# Minibinder design against an Agaricomycetes peroxiredoxin

The target is a thioredoxin-dependent peroxiredoxin from Agaricomycetes, a type of enzyme that reduces peroxides.

Target sequence: MAPQHPLIDKPAPSFSIPDSNGELFRFPPEKEGKPVQKPIALFFYPESGTYGCTREACQFRDALVENDIYKRSDVLVVGVSSDPVEKQNAFVEKYKLSYPVLSDTDHAVHKAYQIGRGMLGLTDARITFVIDRNGIVK

Starting 64-residue minibinder: QNIFGALGPELALITLAGVNGFLSRSESLRKIEKLRKITEKHKDEDKEDYKIMMENIEYSEKIV

Computed backbone of the complex, before any changes:
């Protein structure tokens, strides 16, 4: 990443947007009123159902099952795109994704995370934020 | 198919494990080096994905 993302070493922005079931998902998730202290991979992708995005989502799913180090670290994976809830639901159900996939239809979360755009500004960038257990973007 | 869709998630998870202390720096760097070699072998499959992946690898090597 040639320019450093402005969120590096800063708290991950919080938000609440619908998950694939249409239910508001609070990020970071809370346990007993406090943010969970888990390592988090928050990945943004352009569009549910495309081959590249599907492969990425499925690799996260498979790695969490197949590798004991990620299981012991209790990593939380959260996916985000601007697709509507119904499209996210179809994506999660078809590929049996084991983690929340969120619908940012108004781009508010993309803006908070300062997600750049692809060529000509027509597609959202694909980027993954690694967020440590204290909620700090690395 | 585009291998970079599988490499990105693996790099992110290795990096998370490294920065949170579940892997030592040397273990993290060894795992990242395997991804670097795969990335370099597939450079011509998608030049833009290759560039992005290499930038992310270099950043991960710095912070683990």
């Amino acid at each position: 990443m040639a320019p450093q993302h402005p969120l590096i070493d800063k708290p991950a922005p919080s938000f609440s947007i619908p998950d694939s079931n249409g239910e508001l998902f609070r990020f970071p998730p809370e346990k007993e009123g406090k943010p969970v202290q888990k390592p988090i991979a928050l990945f943004f992708y352009p569009e549910s159902g495309t081959y590249g995005c599907t492969r990425e989502a499925c690799q996260f799913r498979d790695a969490l099952v197949e590798n004991d180090i990620y299981k012991r670290s209790d990593v939380l994976v959260v996916g985000v795109s601007s697709d509507p809830v119904e499209k996210q639901n179809a994506f999660v159900e078809k590929y049996k994704l084991s983690y929340p996939v969120l619908s940012d239809t108004d781009h508010a979360v993309h803006k908070a995370y300062q997600i750049g755009r692809g060529m000509l500004g027509l597609t959202d960038a694909r980027i993954t934020f690694v967020i440590d257990r204290n909620g700090i973007v690395k | 198919q585009n291998i970079f869709g599988a490499l990105g998630p693996e790099l992110a998870l290795i990096t998370l494990a490294g920065v949170n202390g579940f892997l030592s720096r040397s273990e993290s760097l060894r795992k990242i080096e395997k991804l670097r070699k795969i990335t370099e072998k597939h450079k011509d499959e998608d030049k833009e994905d290759y560039k992005i992946m290499m930038e992310n690898i270099e950043y991960s090597e710095k912070i683990v």

The site spans the target's helical residues from Y51 to S73, strand residues including I40, A41 and V130, and nearby loops. The binder lays its first helix across this surface, while its third helix reaches target I8 and K138.

Every structure and binding outcome here is computed, not measured. Each mutant is built on the baseline, meaning the best design so far, and all replacements are in the binder.

## 1. I14L and Y59R

Predicted binding after I14L and Y59R is stronger. In the first helix, L14 rests against target Y70, which isoleucine only grazed. In the third, R59 trades tyrosine's contacts with target I8 and K138 for a salt bridge to target D9. Binder L13 also gains contact with target L64. Either replacement could be responsible, and both enter the baseline.

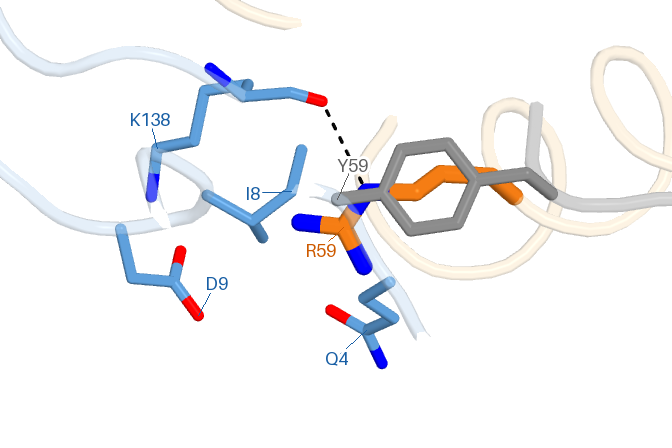
Y59R near target Q4, I8, D9 and K138, with the old side chain gray, the new one orange and target residues blue. The close-ups each come from a single predicted structure, whose polar contacts are dashed; the text counts only contacts that most of the models share.

## 2. R59Y

Carrying R59Y, the binder is predicted to bind worse than the baseline. Tyrosine lies against target Q4, I8 and K138, but the salt bridge is gone, and binder L13 loses target L64 and V75. Since L14 is still present, this reversal shows that arginine itself helps, perhaps through its charge. R59 stays.

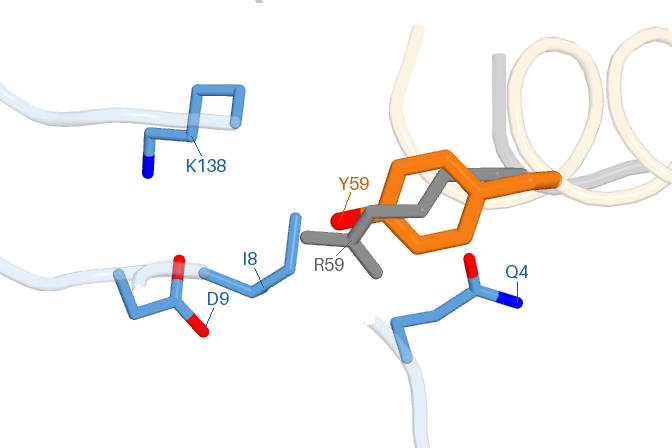
R59Y beside target Q4, I8, D9 and K138.

## 3. G5Y, L14I and L23Y

When you put G5Y, L14I and L23Y into the binder, predicted affinity rises. Where glycine offered no side chain, Y5 extends the first helix's reach to target G52, R55 and R126. Loop residue Y23 keeps the contact with target I69 and adds a hydrogen bond to target N67.

The restored I14 draws back from target Y70, and binder E10 moves its hydrogen bond from that residue to target Q59. The added aromatic surface plausibly helps, though no replacement is isolated. All three carry forward.

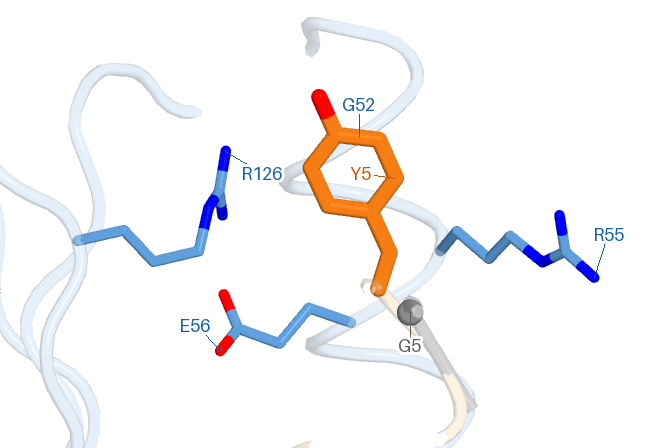
G5Y with target G52, R55, E56 and R126.

## 4. A17M

The binder with A17M is a much stronger predicted hit than the baseline. Alanine, in the first helix, hardly reached target Y70, whereas methionine settles among target P39, I69, Y70 and S73. Its long, flexible, nonpolar chain appears to fill space that alanine left empty. The gain comes even though binder A12 loses target F60 and binder Y23 loses its hydrogen bond. M17 joins the baseline.

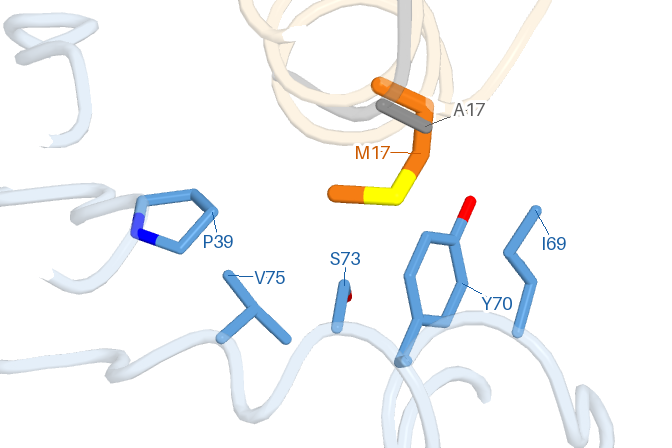
A17M among target P39, I69, Y70, S73 and V75.

## 5. Q1V, M17L and E55V

The Q1V, M17L and E55V mutant's affinity is estimated to be far lower than the baseline's. No reliable binding arrangement emerges. In the baseline, Q1 leans on target Y51 and makes a backbone hydrogen bond with it, while E55, in the third helix, only skims target A2. Branched leucine may fit methionine's niche poorly, but the other replacements could share the blame. None is kept.

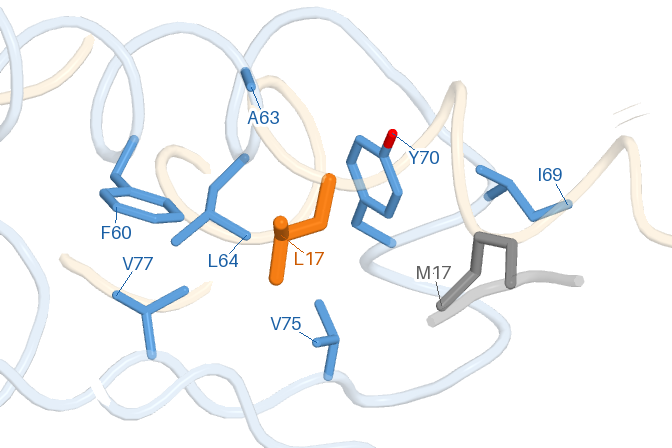
M17L overlaid on the baseline pose, near target F60, I69, Y70 and V75.

## 6. N2R, I14V and E55Y

If N2R, I14V and E55Y are engineered into this binder, the target is expected to find it a looser partner. R2, in the opening loop, touches target Y51 and bonds to it through the backbone, but gives up asparagine's backbone hydrogen bond to target R55. V14 stays marginal, Y55 settles against target A2, and binder E10 packs less closely with target Q59. The new contacts seemingly fail to cover the losses, and the baseline stands.

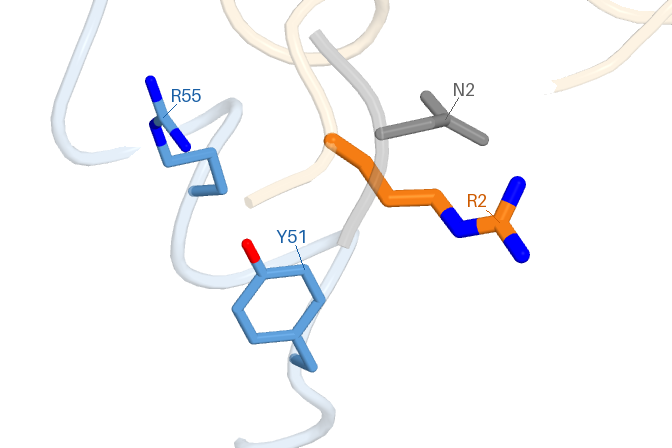
N2R next to target Y51 and R55.

## 7. L16R

Predicted binding after L16R is far weaker, and the binder cannot be placed with confidence. From the first helix, leucine covers target P39, I40, A41 and V130, an entirely nonpolar patch. Arginine would probably bury a charge there with nothing to balance it. L16 stays.

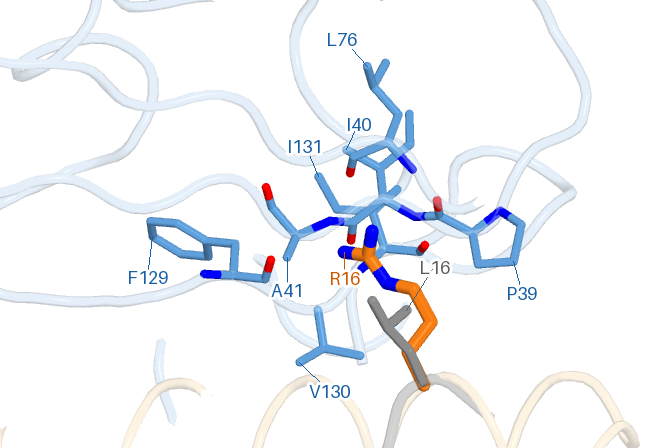
L16R overlaid on the baseline pose, by target P39, I40, A41 and V130.

## 8. N20Y, F22M and E55S

Carrying N20Y, F22M and E55S, the binder is predicted to bind far worse than the baseline. At the end of the first helix, Y20 still touches target P39 and R133, but loses target D132 and asparagine's hydrogen bond to the R133 backbone. In the following loop, M22 keeps target S73 but not I69. S55 remains peripheral.

The binder also shifts, breaking the hydrogen bonds from its N2 and E10 to target R55 and Q59. A poorer fit at one end of the helix may unsettle the other. The mutant is dropped.

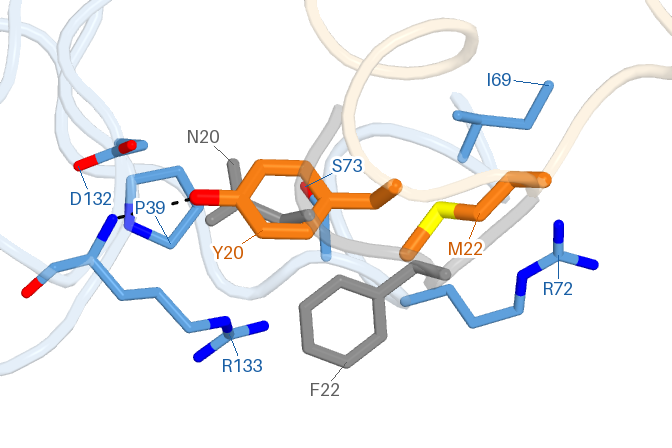
N20Y and F22M near target P39, I69, S73, D132 and R133.

## 9. R59A

When you put R59A into the binder, predicted affinity falls sharply. In this baseline, arginine lies against target I8 and hydrogen-bonds to the backbone of target K138, rather than pairing with D9. Alanine makes no lasting contact. Taken with the tyrosine result, this suggests the position needs both reach and a suitable polar tip. R59 is retained.

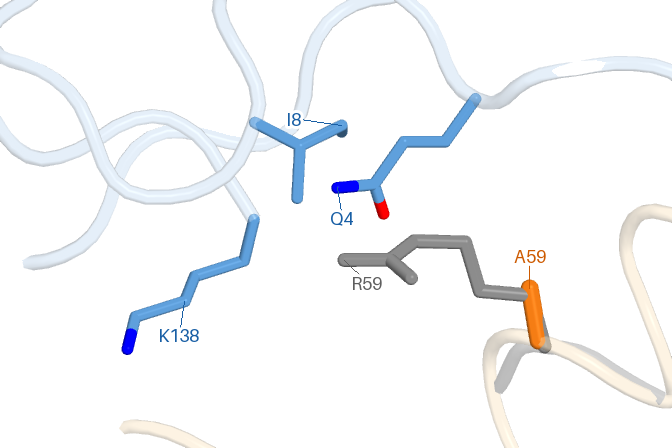
R59A beside target Q4, I8 and K138.

## 10. Y5K and P9Y

The binder with Y5K and P9Y is a far weaker predicted hit than the baseline, with no dependable placement. Baseline Y5 meets target Y51, G52, R55 and R126, so lysine would bring a positive charge near two arginines. P9, in the first helix, nestles against target E56, Q59 and F60, where tyrosine may be too large. Either could explain the loss, and neither is kept.

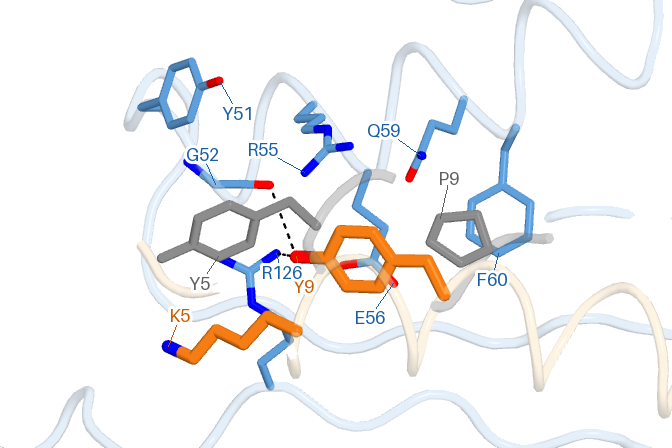
Y5K and P9Y with target Y51, R55, E56, Q59, F60 and R126.

## 11. A12L, T15V and F22L

The A12L, T15V and F22L mutant's affinity is estimated to be far below the baseline's, and its position is unresolved. In the first helix, A12 just brushes target T128 and V130, and T15 brushes V130. Light contact need not mean spare room, so leucine at 12 may crowd the strand. F22L also removes the ring that lies on target I69 and S73. The baseline is unchanged.

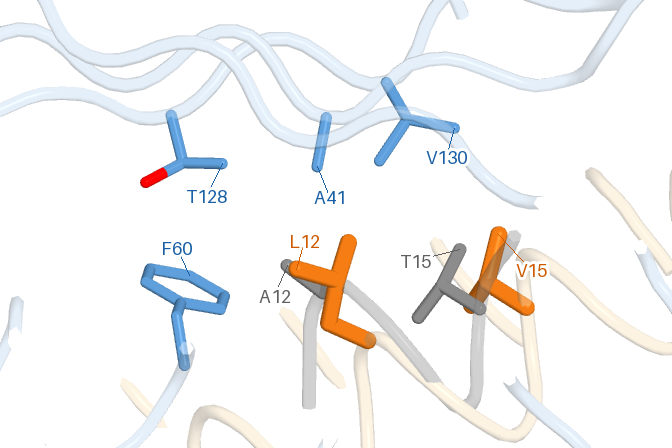
A12L and T15V facing target A41, F60, T128 and V130.

## 12. P9R and F22N

If P9R and F22N are engineered into this binder, the target is expected to find it a much looser partner. No convincing complex forms. Arginine might seem suited to target E56, but like tyrosine it is much larger than proline. Asparagine at 22 offers little nonpolar surface to target I69. The two effects cannot be separated, and both are discarded.

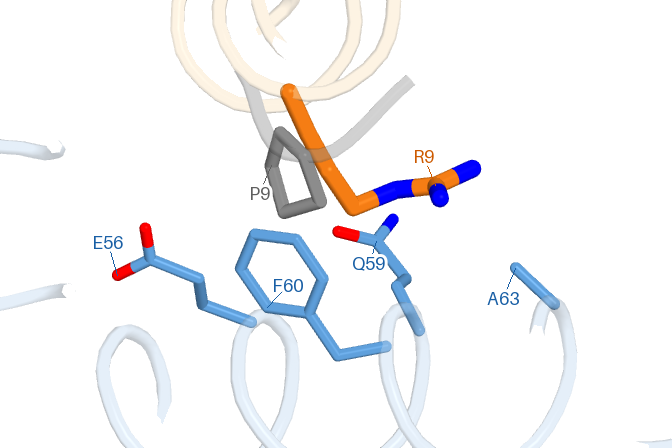
P9R near target E56, Q59, F60 and A63.

## 13. I3R, M17I and F22L

Predicted binding after I3R, M17I and F22L is weaker. Of methionine's target partners, the shorter I17 keeps only Y70, and L22 merely grazes target I69, S73 and R133. R3, early in the first helix, is as marginal as isoleucine was, while binder N2 loses its bond to target R55. Binder L16 and V19 gain target V75 and K138 respectively, apparently too little to compensate. The mutant is set aside.

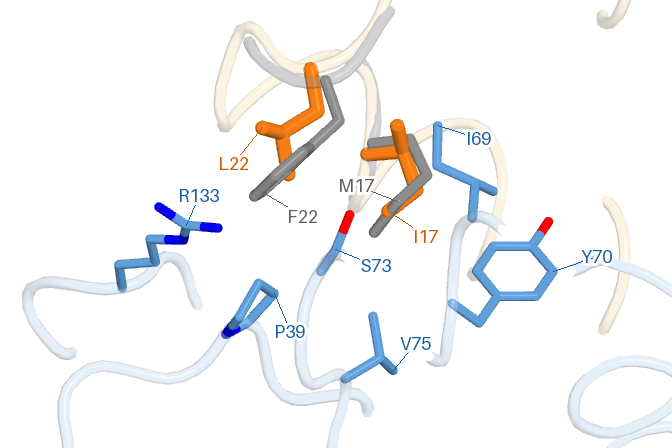
M17I and F22L among target P39, I69, Y70, S73 and R133.

## 14. N2Q, Y5W and L13Y

Carrying N2Q, Y5W and L13Y, the binder is predicted to bind far worse than the baseline, and it finds no trustworthy position. Each replacement enlarges an interface residue: N2 by target R55, Y5 by target G52, and L13, midway along the first helix, against target F60 and Y70. Crowding is plausible, though its source is unclear. None carries forward.

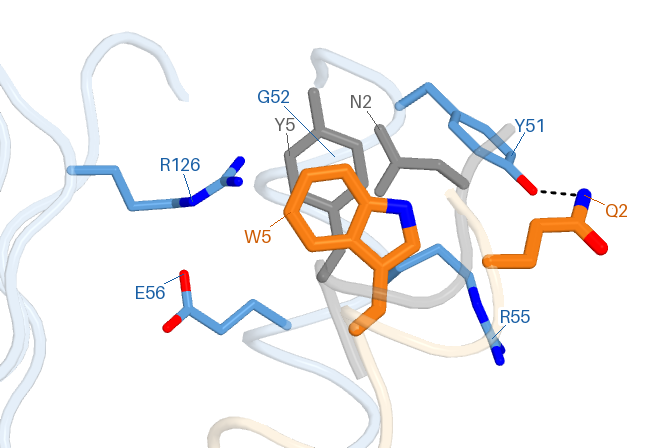
Y5W and N2Q near target Y51, G52, R55 and R126.

## 15. L13K

When you put L13K into the binder, predicted affinity falls steeply, and the binding mode becomes uncertain. Leucine sits against the rings of target F60 and Y70, where lysine's charge would probably be shut off from water. Together with the L13Y mutant, this points to a spot suited to a modest nonpolar side chain. L13 stays.

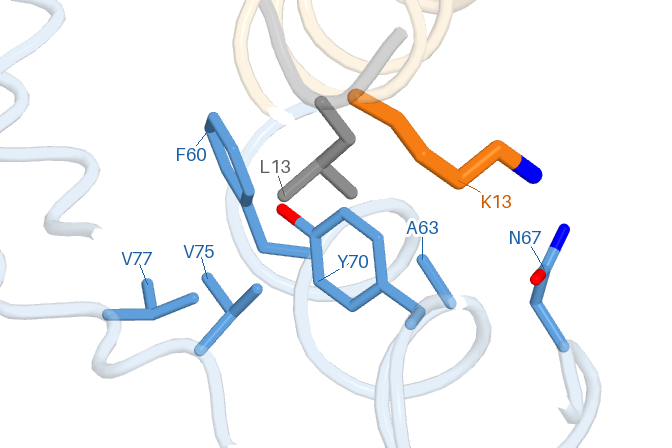
L13K overlaid on the baseline pose, near target F60, A63, Y70 and V75.

## 16. I3D

The binder with I3D is a weaker predicted hit than the baseline. Like isoleucine, aspartate hardly meets target R55, and the opposite charges form no salt bridge. Binder N2 loses its backbone bond to R55, as it did in the I3R mutant. Isoleucine may help position the start of the helix, though its own contacts do not explain the result. I3 is kept.

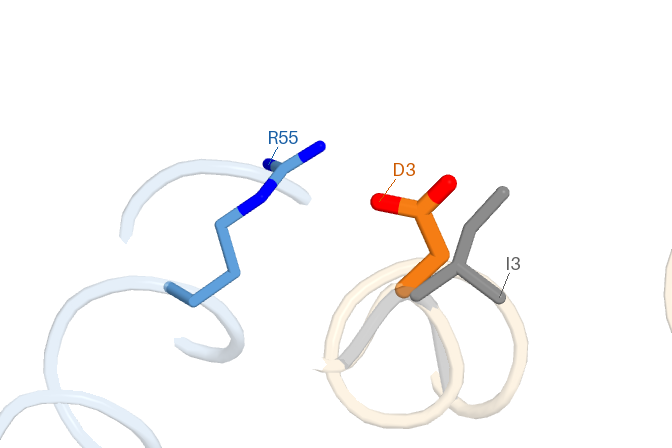
I3D next to target R55.

## The resulting design

The best design is mutant 4, which differs from the start by G5Y, A17M, L23Y and Y59R. Its modelled interface is confident, and its predicted binding is far stronger than the starting design's.

Final sequence: QNIFYALGPELALITLMGVNGFYSRSESLRKIEKLRKITEKHKDEDKEDYKIMMENIERSEKIV

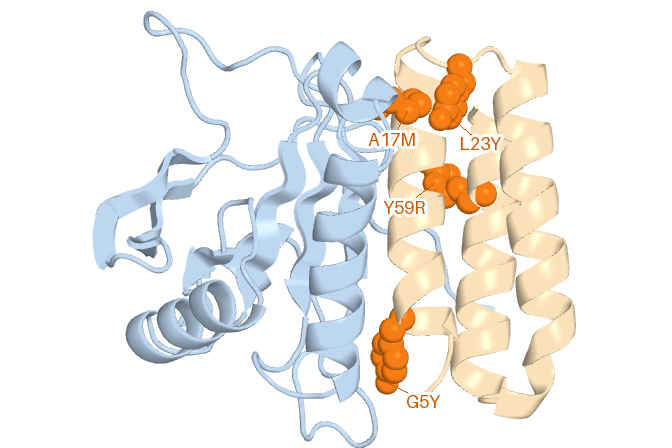
The final complex, with the target pale blue, the binder pale orange and side chains that differ from the start as orange spheres.

## What the target wants

The predictions favor a nonpolar core on the binder's first helix: L13 against target F60 and Y70, L16 over target P39, I40, A41 and V130, and a long, flexible M17 beside target I69 and Y70. On the third helix, they favor arginine at 59, reaching target I8 and K138, over tyrosine or alanine.

Less directly, from combined replacements, they favor tyrosine at binder position 5, compact residues at 9 and 12, a hydrogen-bonding asparagine at 20 and phenylalanine at 22. The backbone bond between binder N2 and target R55 also seems worth preserving.

They argue against positive charge at binder positions 13 and 16, aspartate at 3 and, more tentatively, branched residues at 17 or extra bulk where the helix already lies close to the target.